# A nanobody against NADPH-dependent F420 reductase

Target, NADPH-dependent F420 reductase from Streptomyces niveus: MARKLSAAGHEVQVADARGPEAVPAVGGQRFDHPVHPFERVPELAELFASVPDETVVIDTTNYYPHLSGLIEAVENGQVESVRNAELLGRPVVKAWNAALAETQRTKGVPAGTPGRISIPVAANSQEARRVAMQLVDDTGFDPFDAGVLADSWRQQPMGPAYCTELPRDEMGPALAAADRAKDVRVRDSMMERFAALGDAPTLKDVVEMNRAAHC

Starting nanobody, numbered sequentially along the chain: QVQLVESGGGSVQAGGSLRLSCAASGNISYIHTVGWFRQAPGKEREGVAALELIFMLKYYADSVKGRFTVSLDNAKNTVYLQMNSLKPEDTALYYCAAMSESAESLEEALAGMDYWGQGTQVTVSA

Predicted structure:
């Protein structure tokens, strides 16, 4: 889960024209740089200051206060990717944060396949959103236009869309069902919820637990 | 910078138990996976267990499943490896390691560890 969010946080790396063979979309990058957790995004500002303006930067990070400790602004309602765009001094696209790394690595399928898993994509720039949505499709998932970056709280931990492996026709309703107060309560109970799964929980158990939290 | 210090190693007869401790210090707020590795003389280092800290996912090598348990005491920043029903083949130098990324398998944990302890010896006599 967080490995792929952390591995998809490798996409916070410089996306540049130096790797033209990487991705057909503008400024696409191979996943070959270290991933930084949400709480370390401030350390990346200098790195991203040199990234060309036309490069699409994808924010795959998630805030987990049981690991990072409390971040007051986020606890008071600051949207995670809005904060990250401010910290990096540039626009970002929120995508890939709500799918486990194993899901992304192993469950991509061709377009048109029934049950194809959907990935929500939120950004203020329509062009950046479109580019990121094309990358989602290219990697075997149905892109879902999740609107502007301010709405990306709907895909944060632990809302109905977060790591639930929903198909496209279920993603819209799941994002619409997001509830800030409830999702925060579920997020803050994560350690208790997952400890109750016993000694050897699986990634499937994570998906099932997340789905069950919103029944 | 993260520092990891193992303790709890020692000698025990087959069938016995030991508990290893890994005390973590430094800037540990960004650590998302901690794991235990071992290296027997003349052999390559292998993964034993890992604990992913976002979902508390636990991964074990097949050779230790059902006998070893990894756990966390968050208040003490300490990860434990409880080793039961020990066998002579469990004899090795045991290392604690940590990484900033969240591992989704023992193989990912083995490949991604950023910080390593110095190791503690476990010897299991027949």
């Amino acid at each position: 889960m967080a490995r792929k969010l952390s591995a998809a946080g490798h996409e916070v790396q410089v996306a540049d024209a130096r790797g033209p063979e990487a991705v057909p979309a503008v400024g696409g990058q191979r996943f070959d740089h270290p991933v930084h957790p949400f709480e370390r995004v401030p350390e990346l500002a200098e790195l991203f200051a040199s990234v060309p303006d036309e490069t699409v930067v994808i924010d795959t990070t998630n805030y987990y206060p049981h690991l990072s400790g409390l971040i007051e602004a986020v606890e008071n309602g600051q949207v995670e990717s809005v904060r990250n765009a401010e910290l990096l001094g540039r626009p970002v696209v929120k995508a890939w944060n709500a799918a486990l790394a194993e899901t992304q690595r192993t469950k991509g399928v061709p377009a048109g396949t029934p049950g194809r898993i959907s990935i929500p994509v939120a950004a203020n720039s329509q062009e950046a959103r479109r580019v990121a949505m094309q990358l989602v499709d290219d990697t075997g998932f149905d892109p879902f236009d999740a609107g502007v970056l301010a709405d990306s709280w709907r895909q944060q931990p632990m809302g109905p869309a977060y790591c639930t492996e929903l198909p496209r026709d279920e993603m819209g309703p799941a994002l619409a069902a997001a509830d800030r107060a409830k999702d925060v309560r579920v997020r803050d109970s994560m350690m208790e919820r997952f400890a109750a799964l016993g000694d050897a929980p699986t990634l499937k158990d994570v998906v099932e637990m997340n789905r069950a939290a919103h029944c | 910078q993260v520092q990891l210090v193992e303790s709890g190693g020692g000698s025990v007869q087959a069938g016995g138990s030991l508990r290893l401790s890994c005390a973590a210090s430094g800037n540990i707020s960004y650590i998302h996976t901690v794991g235990w590795f071992r290296q027997a003389p003349g052999k390559e280092r292998e993964g034993v267990a890992a604990l992913e800290l976002i979902f508390m996912l636990k991964y074990y090598a097949d050779s230790v499943k059902g006998r070893f348990t990894v756990s966390l005491d968050n208040a003490k920043n300490t990860v434990y490896l409880q080793m039961n029903s020990l066998k002579p083949e469990d004899t090795a130098l045991y290392y604690c390691a940590a990484m900033s990324e969240s591992a989704e398998s023992l193989e990912e944990a083995l490949a991604g560890m950023d910080y390593w302890g110095q190791g503690t010896q476990v010897t299991v006599s027949a």

All structures and binding effects here come from computer prediction, not from laboratory measurement.

## The CDR1 edge and CDR3

Trial 1 makes S29->T in the binder's CDR1 and is computed to be neutral. Serine only grazes target E39, L67 and S68, while threonine, larger by a methyl group, rests against S68. That small gain brings no clear benefit, so the starting design remains the parent, the best design so far and the basis for the next trial.

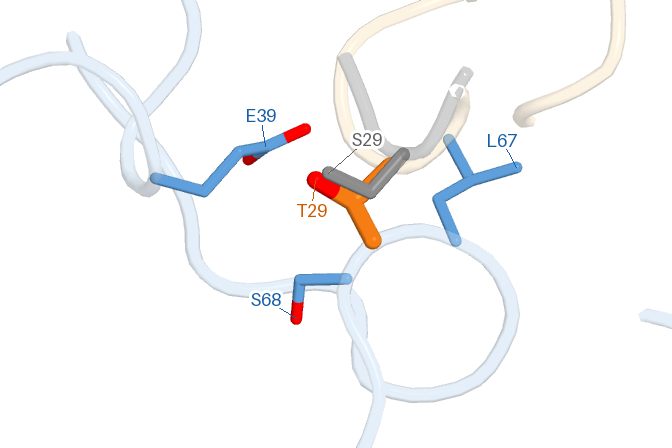
S29->T beside target E39, L67 and S68, with the old side chain gray, the new one orange and target residues blue, as in all close-ups. Only one of the repeated predictions is pictured each time, with dashes for its possible hydrogen bonds; only those that persist from model to model count as bonds in the text.

In trial 2, S102->G in CDR3 is also computed to make no real difference and is not kept. Neither serine nor glycine makes lasting contact with the target, so removing the side chain probably takes nothing from the interface.

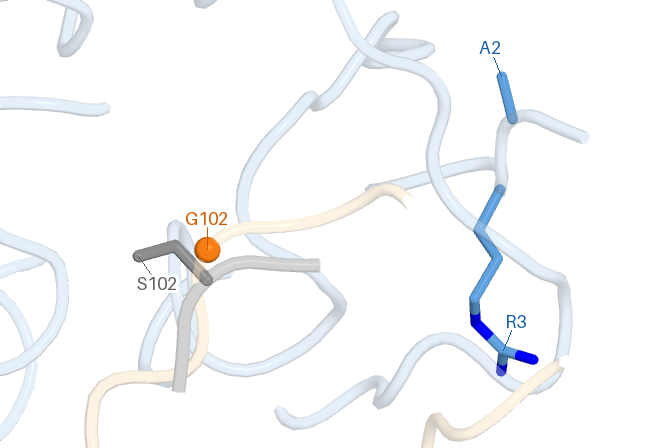
S102->G, shown with target A2 and R3.

## CDR2 and the target's hydrophobic surface

Trial 3 combines E52->M/F55->W/L57->S in CDR2 and is computed to be strongly unfavorable. The variant cannot be placed reliably on the target. In the parent, binder E52 has no persistent partner, but F55 nestles among target L100, Y162, M190, F194 and V206, and binder L57 lies against target P201, L203 and V206. Tryptophan may crowd the first site, and serine offers little nonpolar surface to the second, though the effects cannot be separated.

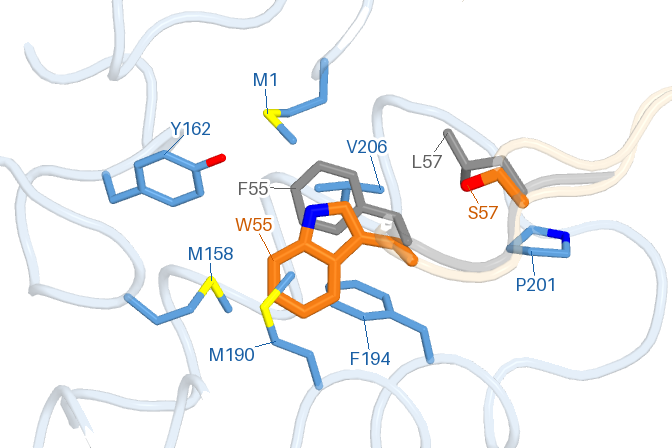
F55->W/L57->S overlaid on the parent's pose, with target Y162, M190, F194, P201 and V206.

For trial 4, L53->V in CDR2, the computed effect is again strongly unfavorable. Binder L53 leans on target L67 and hydrogen-bonds through the backbone with target H66, whereas the valine variant has no dependable binding position. Valine is shorter and branches closer to the backbone, so it may fail to reach L67 or may distort the loop. A substitution that preserves hydrophobicity can still change the fit.

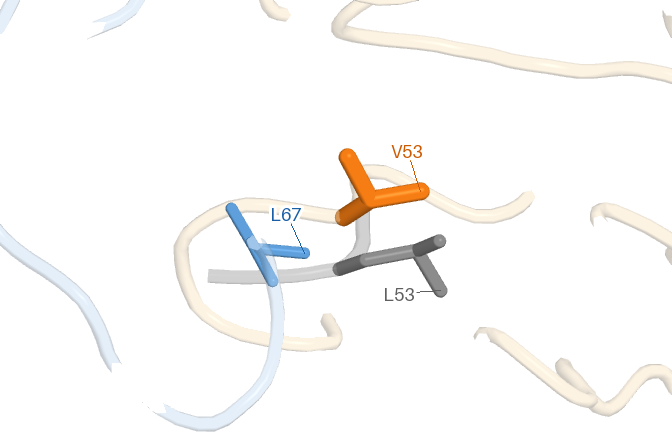
L53->V next to target L67.

Trial 5 tests F55->V alone, which is computed to be highly unfavorable. No well-defined complex emerges. The phenylalanine ring spans a pocket of aliphatic and aromatic target side chains, including L100, Y162 and F194. Valine is nonpolar too, but would probably leave much of that space empty.

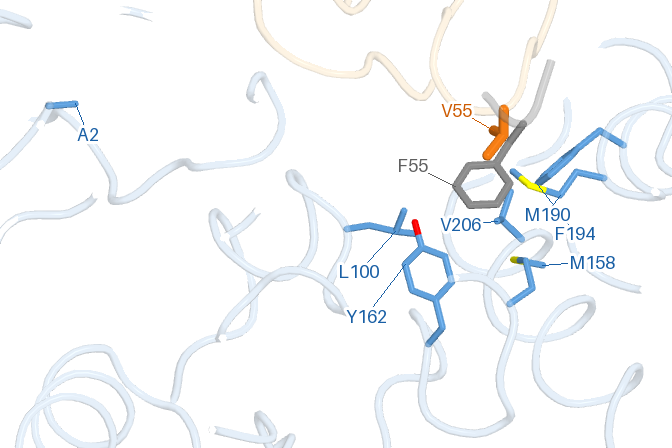
F55->V among target L100, Y162, M190, F194 and V206.

The pair H32->K/E52->Y, in trial 6, is computed to be very unfavorable, and the binding arrangement becomes uncertain. Binder H32, in CDR1, ordinarily lies against target P37 and L67, nonpolar neighbors that may suit a ring better than a flexible, charged lysine. Binder E52 has no regular contact to lose, but a bulky tyrosine there could disturb CDR2. Either substitution could be responsible.

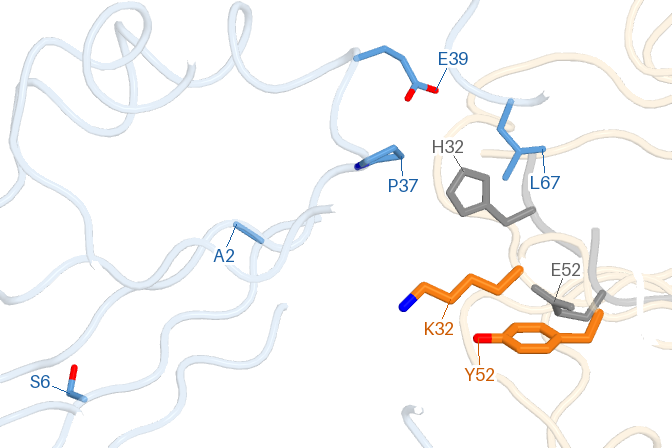
H32->K/E52->Y, with target P37, E39 and L67.

## CDR2 together with CDR3

Trial 7, F55->V/Y59->W/E104->M, is computed to be strongly unfavorable and yields no trustworthy placement. In the parent, binder Y59 just brushes target L203. Binder E104, in CDR3, touches target A101, E102 and L203 and hydrogen-bonds to the backbone of A101 and E102, although it sits near the like charge of E102. Methionine would remove that repulsion along with the carboxylate's hydrogen bonds. Since F55->V is already damaging by itself, we learn little about the other two substitutions.

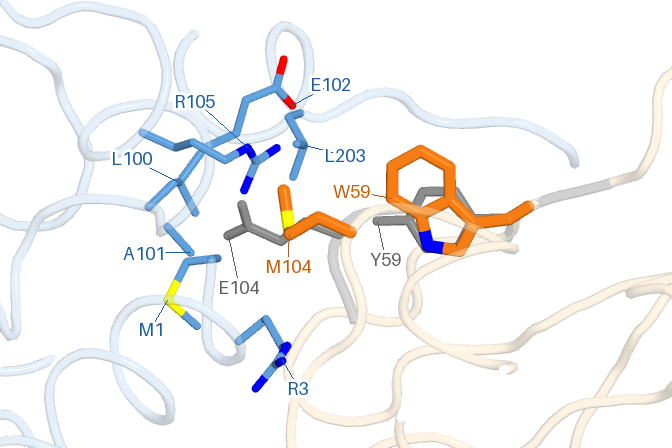
Y59->W/E104->M overlaid on the parent's pose, with target A101, E102, R105 and L203.

With F55->Y/A103->T/E104->D, trial 8 is computed to be markedly unfavorable. Once more the complex is poorly defined. Binder A103 makes no sustained contact in the parent, but the other two positions do. Tyrosine would push a hydroxyl into the largely nonpolar pocket, and aspartate, one carbon shorter than glutamate, might fall short of the target backbone at A101 and E102.

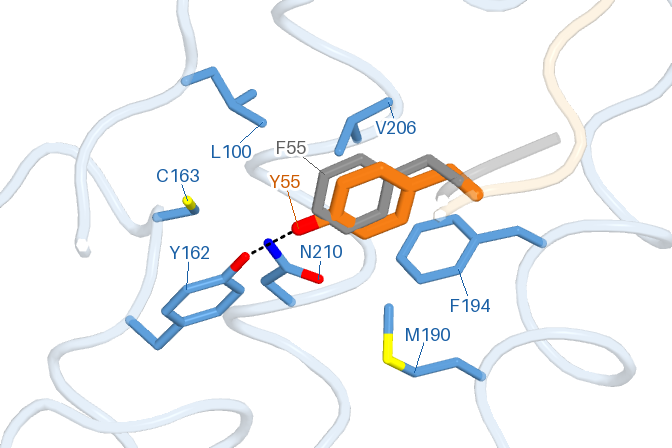
F55->Y from trial 8, with target L100, Y162, C163, F194, V206 and N210.

Trial 9 applies only F55->Y/E104->D, and the computed result is also strongly unfavorable, with no reliable binding geometry. A103->T is therefore not needed for the loss. Burying a hydroxyl at binder position 55 and shortening the acid at 104 both remain plausible causes. The starting design is still the parent.

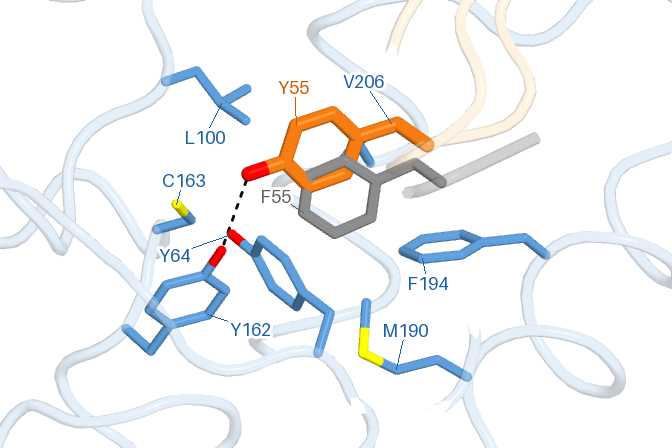
F55->Y from trial 9, with target Y64, L100, Y162, M190, F194 and V206.

## The target loops around E39 and L67

Trial 10 introduces Y30->Q in CDR1 and is computed to be neutral. Tyrosine lies against target P37 and R40. Glutamine gives up P37, stays against R40, and hydrogen-bonds to target R40 and E43. New hydrogen bonds also link binder H32 to target E39 and binder S100 to target R40. Exposed polar groups already bond with water, which may be why these additions bring no net gain. The substitution is not kept.

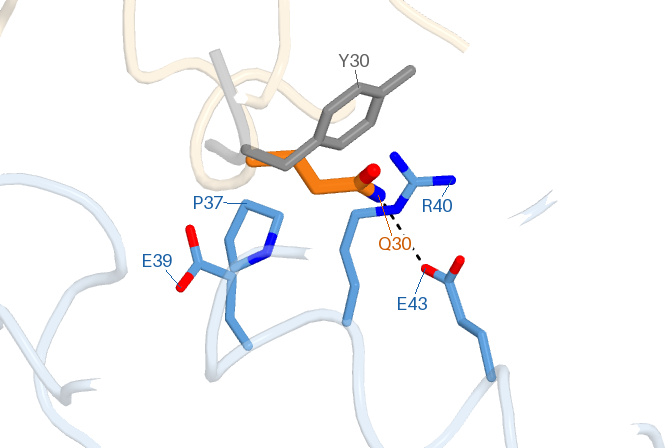
Y30->Q near target P37, E39, R40 and E43.

Trial 11 pairs I54->V/E101->I and is computed to be favorable, making it the new parent. In CDR2, valine retains isoleucine's contact with target Y64 and its backbone hydrogen bond with H66, and also touches L67. In CDR3, binder E101 hardly reaches target V35, whereas isoleucine settles against it, a natural match of nonpolar side chains. Binder Y30 and H32 also gain hydrogen bonds to target E43 and E39, respectively. Better packing may explain the improvement, but neither substitution is tested alone.

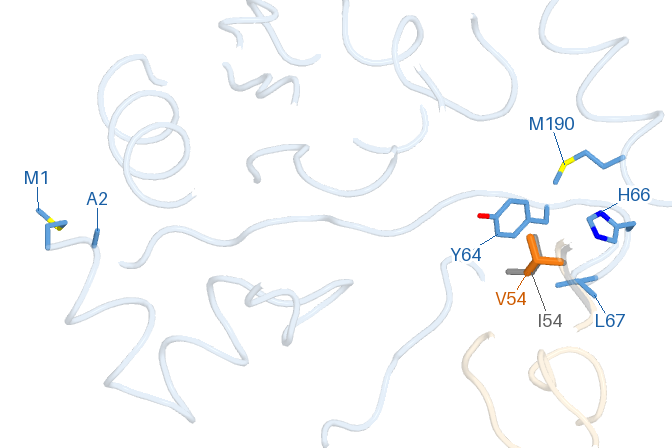
I54->V with target Y64, H66, L67 and M190.

In trial 12, S29->Y/H32->F/F55->R is computed to be severely unfavorable, leaving the nanobody without a credible position on the target. Binder S29 only skims target E39 and L67 in the parent. Binder H32 touches L67 and hydrogen-bonds to E39, a bond that phenylalanine's side chain cannot make. Arginine at 55 would bring a charge into the hydrophobic pocket. That is a likely cause, although this combination does not isolate it.

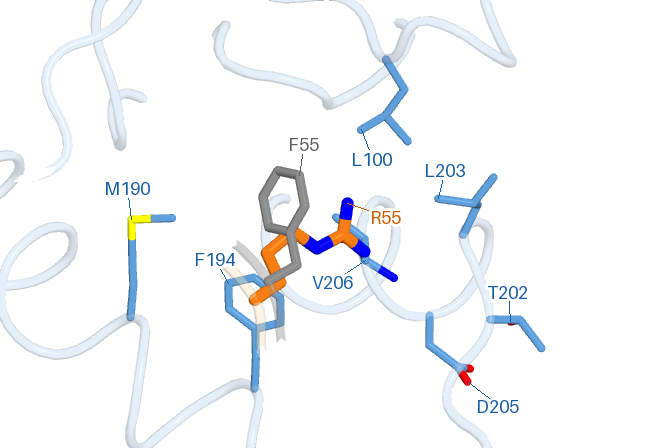
F55->R overlaid on the parent's pose, with target L100, M190, F194, L203 and V206.

The computed outcome of trial 13, S29->T/H32->Y/L57->F, is favorable, and all three substitutions pass into the new parent. Binder T29 rests against target S68, as it did to no clear effect in trial 1. Binder Y32 keeps histidine's bond to target E39 and contact with L67, adds packing against P37 and E39, and hydrogen-bonds to S68. Binder F57 covers target P201, L203 and V206 as leucine did, and extends to L100 and T202.

The surroundings adjust as well. Binder N74, in the framework, meets target M191, and binder S100 bonds to target R40. Binder Y30 leaves target R40 and E43 and moves against S68, while binder V54 loses its backbone bond with target H66. The two larger rings plausibly outweigh these losses, though their individual shares are unknown.

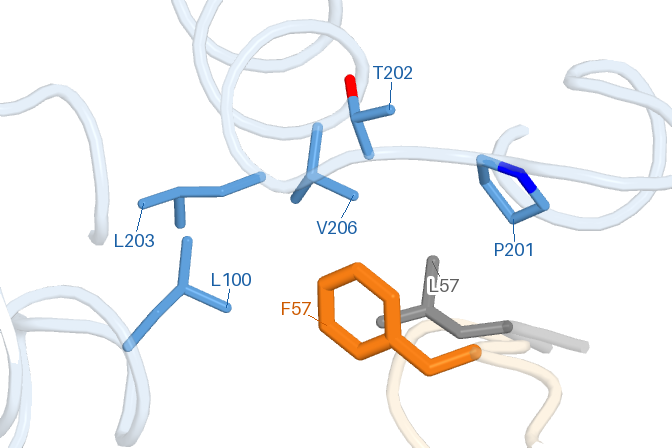
L57->F against target L100, P201, T202, L203 and V206.

Trial 14 makes the single substitution Y30->S, which is computed to be favorable and is carried forward. Tyrosine rests against target E39 and S68 in this parent. Serine instead hydrogen-bonds to E39, and its backbone forms a hydrogen bond with the backbone of target L67. The smaller side chain may let CDR1 draw close enough for the two main chains to pair.

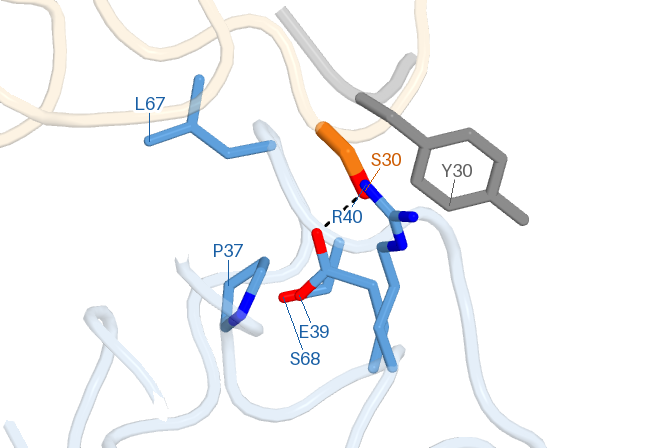
Y30->S with target P37, E39, R40, L67 and S68.

## The hydrophobic pocket and CDR1

F55->K, in trial 15, is computed to be strongly unfavorable. The parent's ring is enclosed by target L100, Y162, F194 and V206, while the lysine variant finds no convincing placement. Lysine has a long hydrocarbon chain, but it lacks a flat face and ends in a charge that is costly to bury. Together with the valine result, this suggests that the pocket needs both the shape and the nonpolar character of phenylalanine.

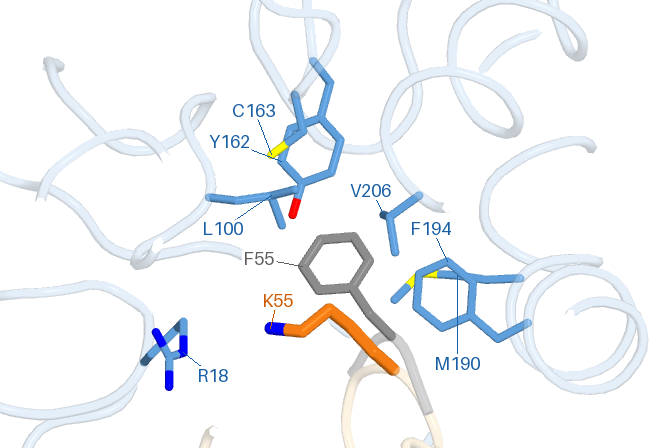
F55->K among target L100, Y162, M190, F194 and V206.

Trial 16 rewrites CDR1 with T29->I/S30->R/Y32->V and is computed to be very unfavorable. The position of the bound nanobody becomes unclear. Binder T29 is only lightly in touch with target residues 67 to 69 in this parent, whereas S30 and Y32 both hydrogen-bond to target E39. Arginine could in principle pair with that acid, but its bulk may prevent the close approach to target L67. Valine offers neither tyrosine's hydroxyl nor its broad ring. The loss cannot be assigned to any one substitution.

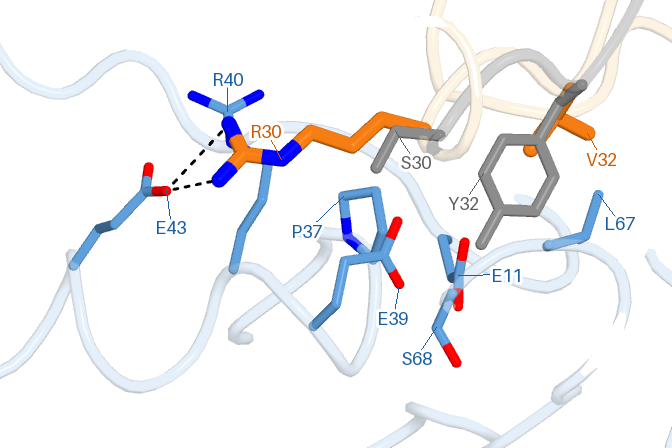
S30->R/Y32->V near target P37, E39, R40, L67 and S68.

In trial 17, Y32->W is computed to be strongly unfavorable and is not kept. Tryptophan retains tyrosine's contacts with target P37 and L67 and adds Y64, but the hydrogen bond to target E39 disappears. Extra nonpolar contact apparently cannot replace a well-placed polar group, and the larger ring may also fit awkwardly.

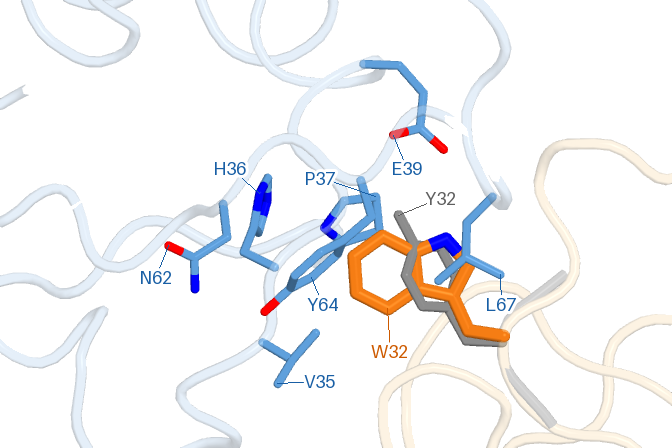
Y32->W with target P37, E39, Y64 and L67.

## The whole interface

The best design is the parent established in trial 14. It carries S29->T/Y30->S/H32->Y/I54->V/L57->F/E101->I, has a confidently predicted interface, and is computed to be far more favorable than the start.

Final nanobody: QVQLVESGGGSVQAGGSLRLSCAASGNITSIYTVGWFRQAPGKEREGVAALELVFMFKYYADSVKGRFTVSLDNAKNTVYLQMNSLKPEDTALYYCAAMSISAESLEEALAGMDYWGQGTQVTVSA

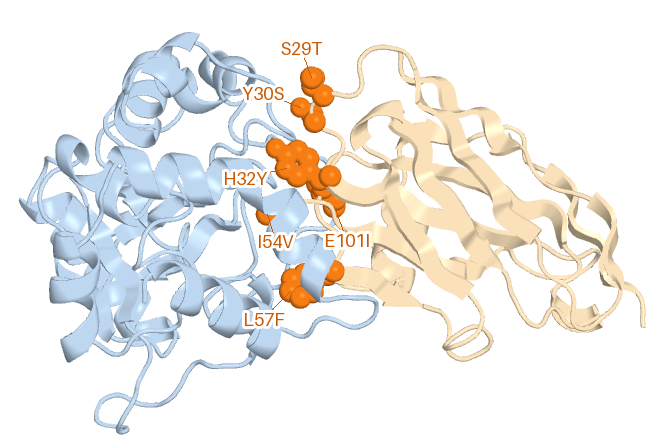
The final complex, with the target pale blue, the binder pale orange and side chains that differ from the start as orange spheres.

The predictions favor a hydrophobic center in CDR2. Binder position 55 calls for phenylalanine in the pocket of target L100, Y162, F194 and V206. Beside it, the best design has F57 across target L100, residues 201 to 203 and V206, and M56 against target F194 and A195. Leucine is preferred to valine at binder position 53, next to target L67.

In CDR1, the predictions favor a small polar residue at 30 and tyrosine at 32. Both hydrogen-bond to target E39, while the backbone of 30 pairs with target L67 and the ring of 32 covers target P37 and L67.

Other contacts support the final model, though none is tested in isolation. Binder V54 and I101 supply nonpolar surface to target Y64 and V35, respectively, and framework L72 and N74 touch target M191. Salt bridges join binder K58 to target D199 and binder E104 to target R18 and R105.

The predictions argue against a small or charged side chain at binder position 55, valine at 53 and tryptophan at 32. Tyrosine and tryptophan at 55 are suspect too, although they appear only in combinations. Modest changes at 29 and 102 offer little by themselves, and added contacts seem to help only when the fit in the pocket and the bonding to target E39 are preserved.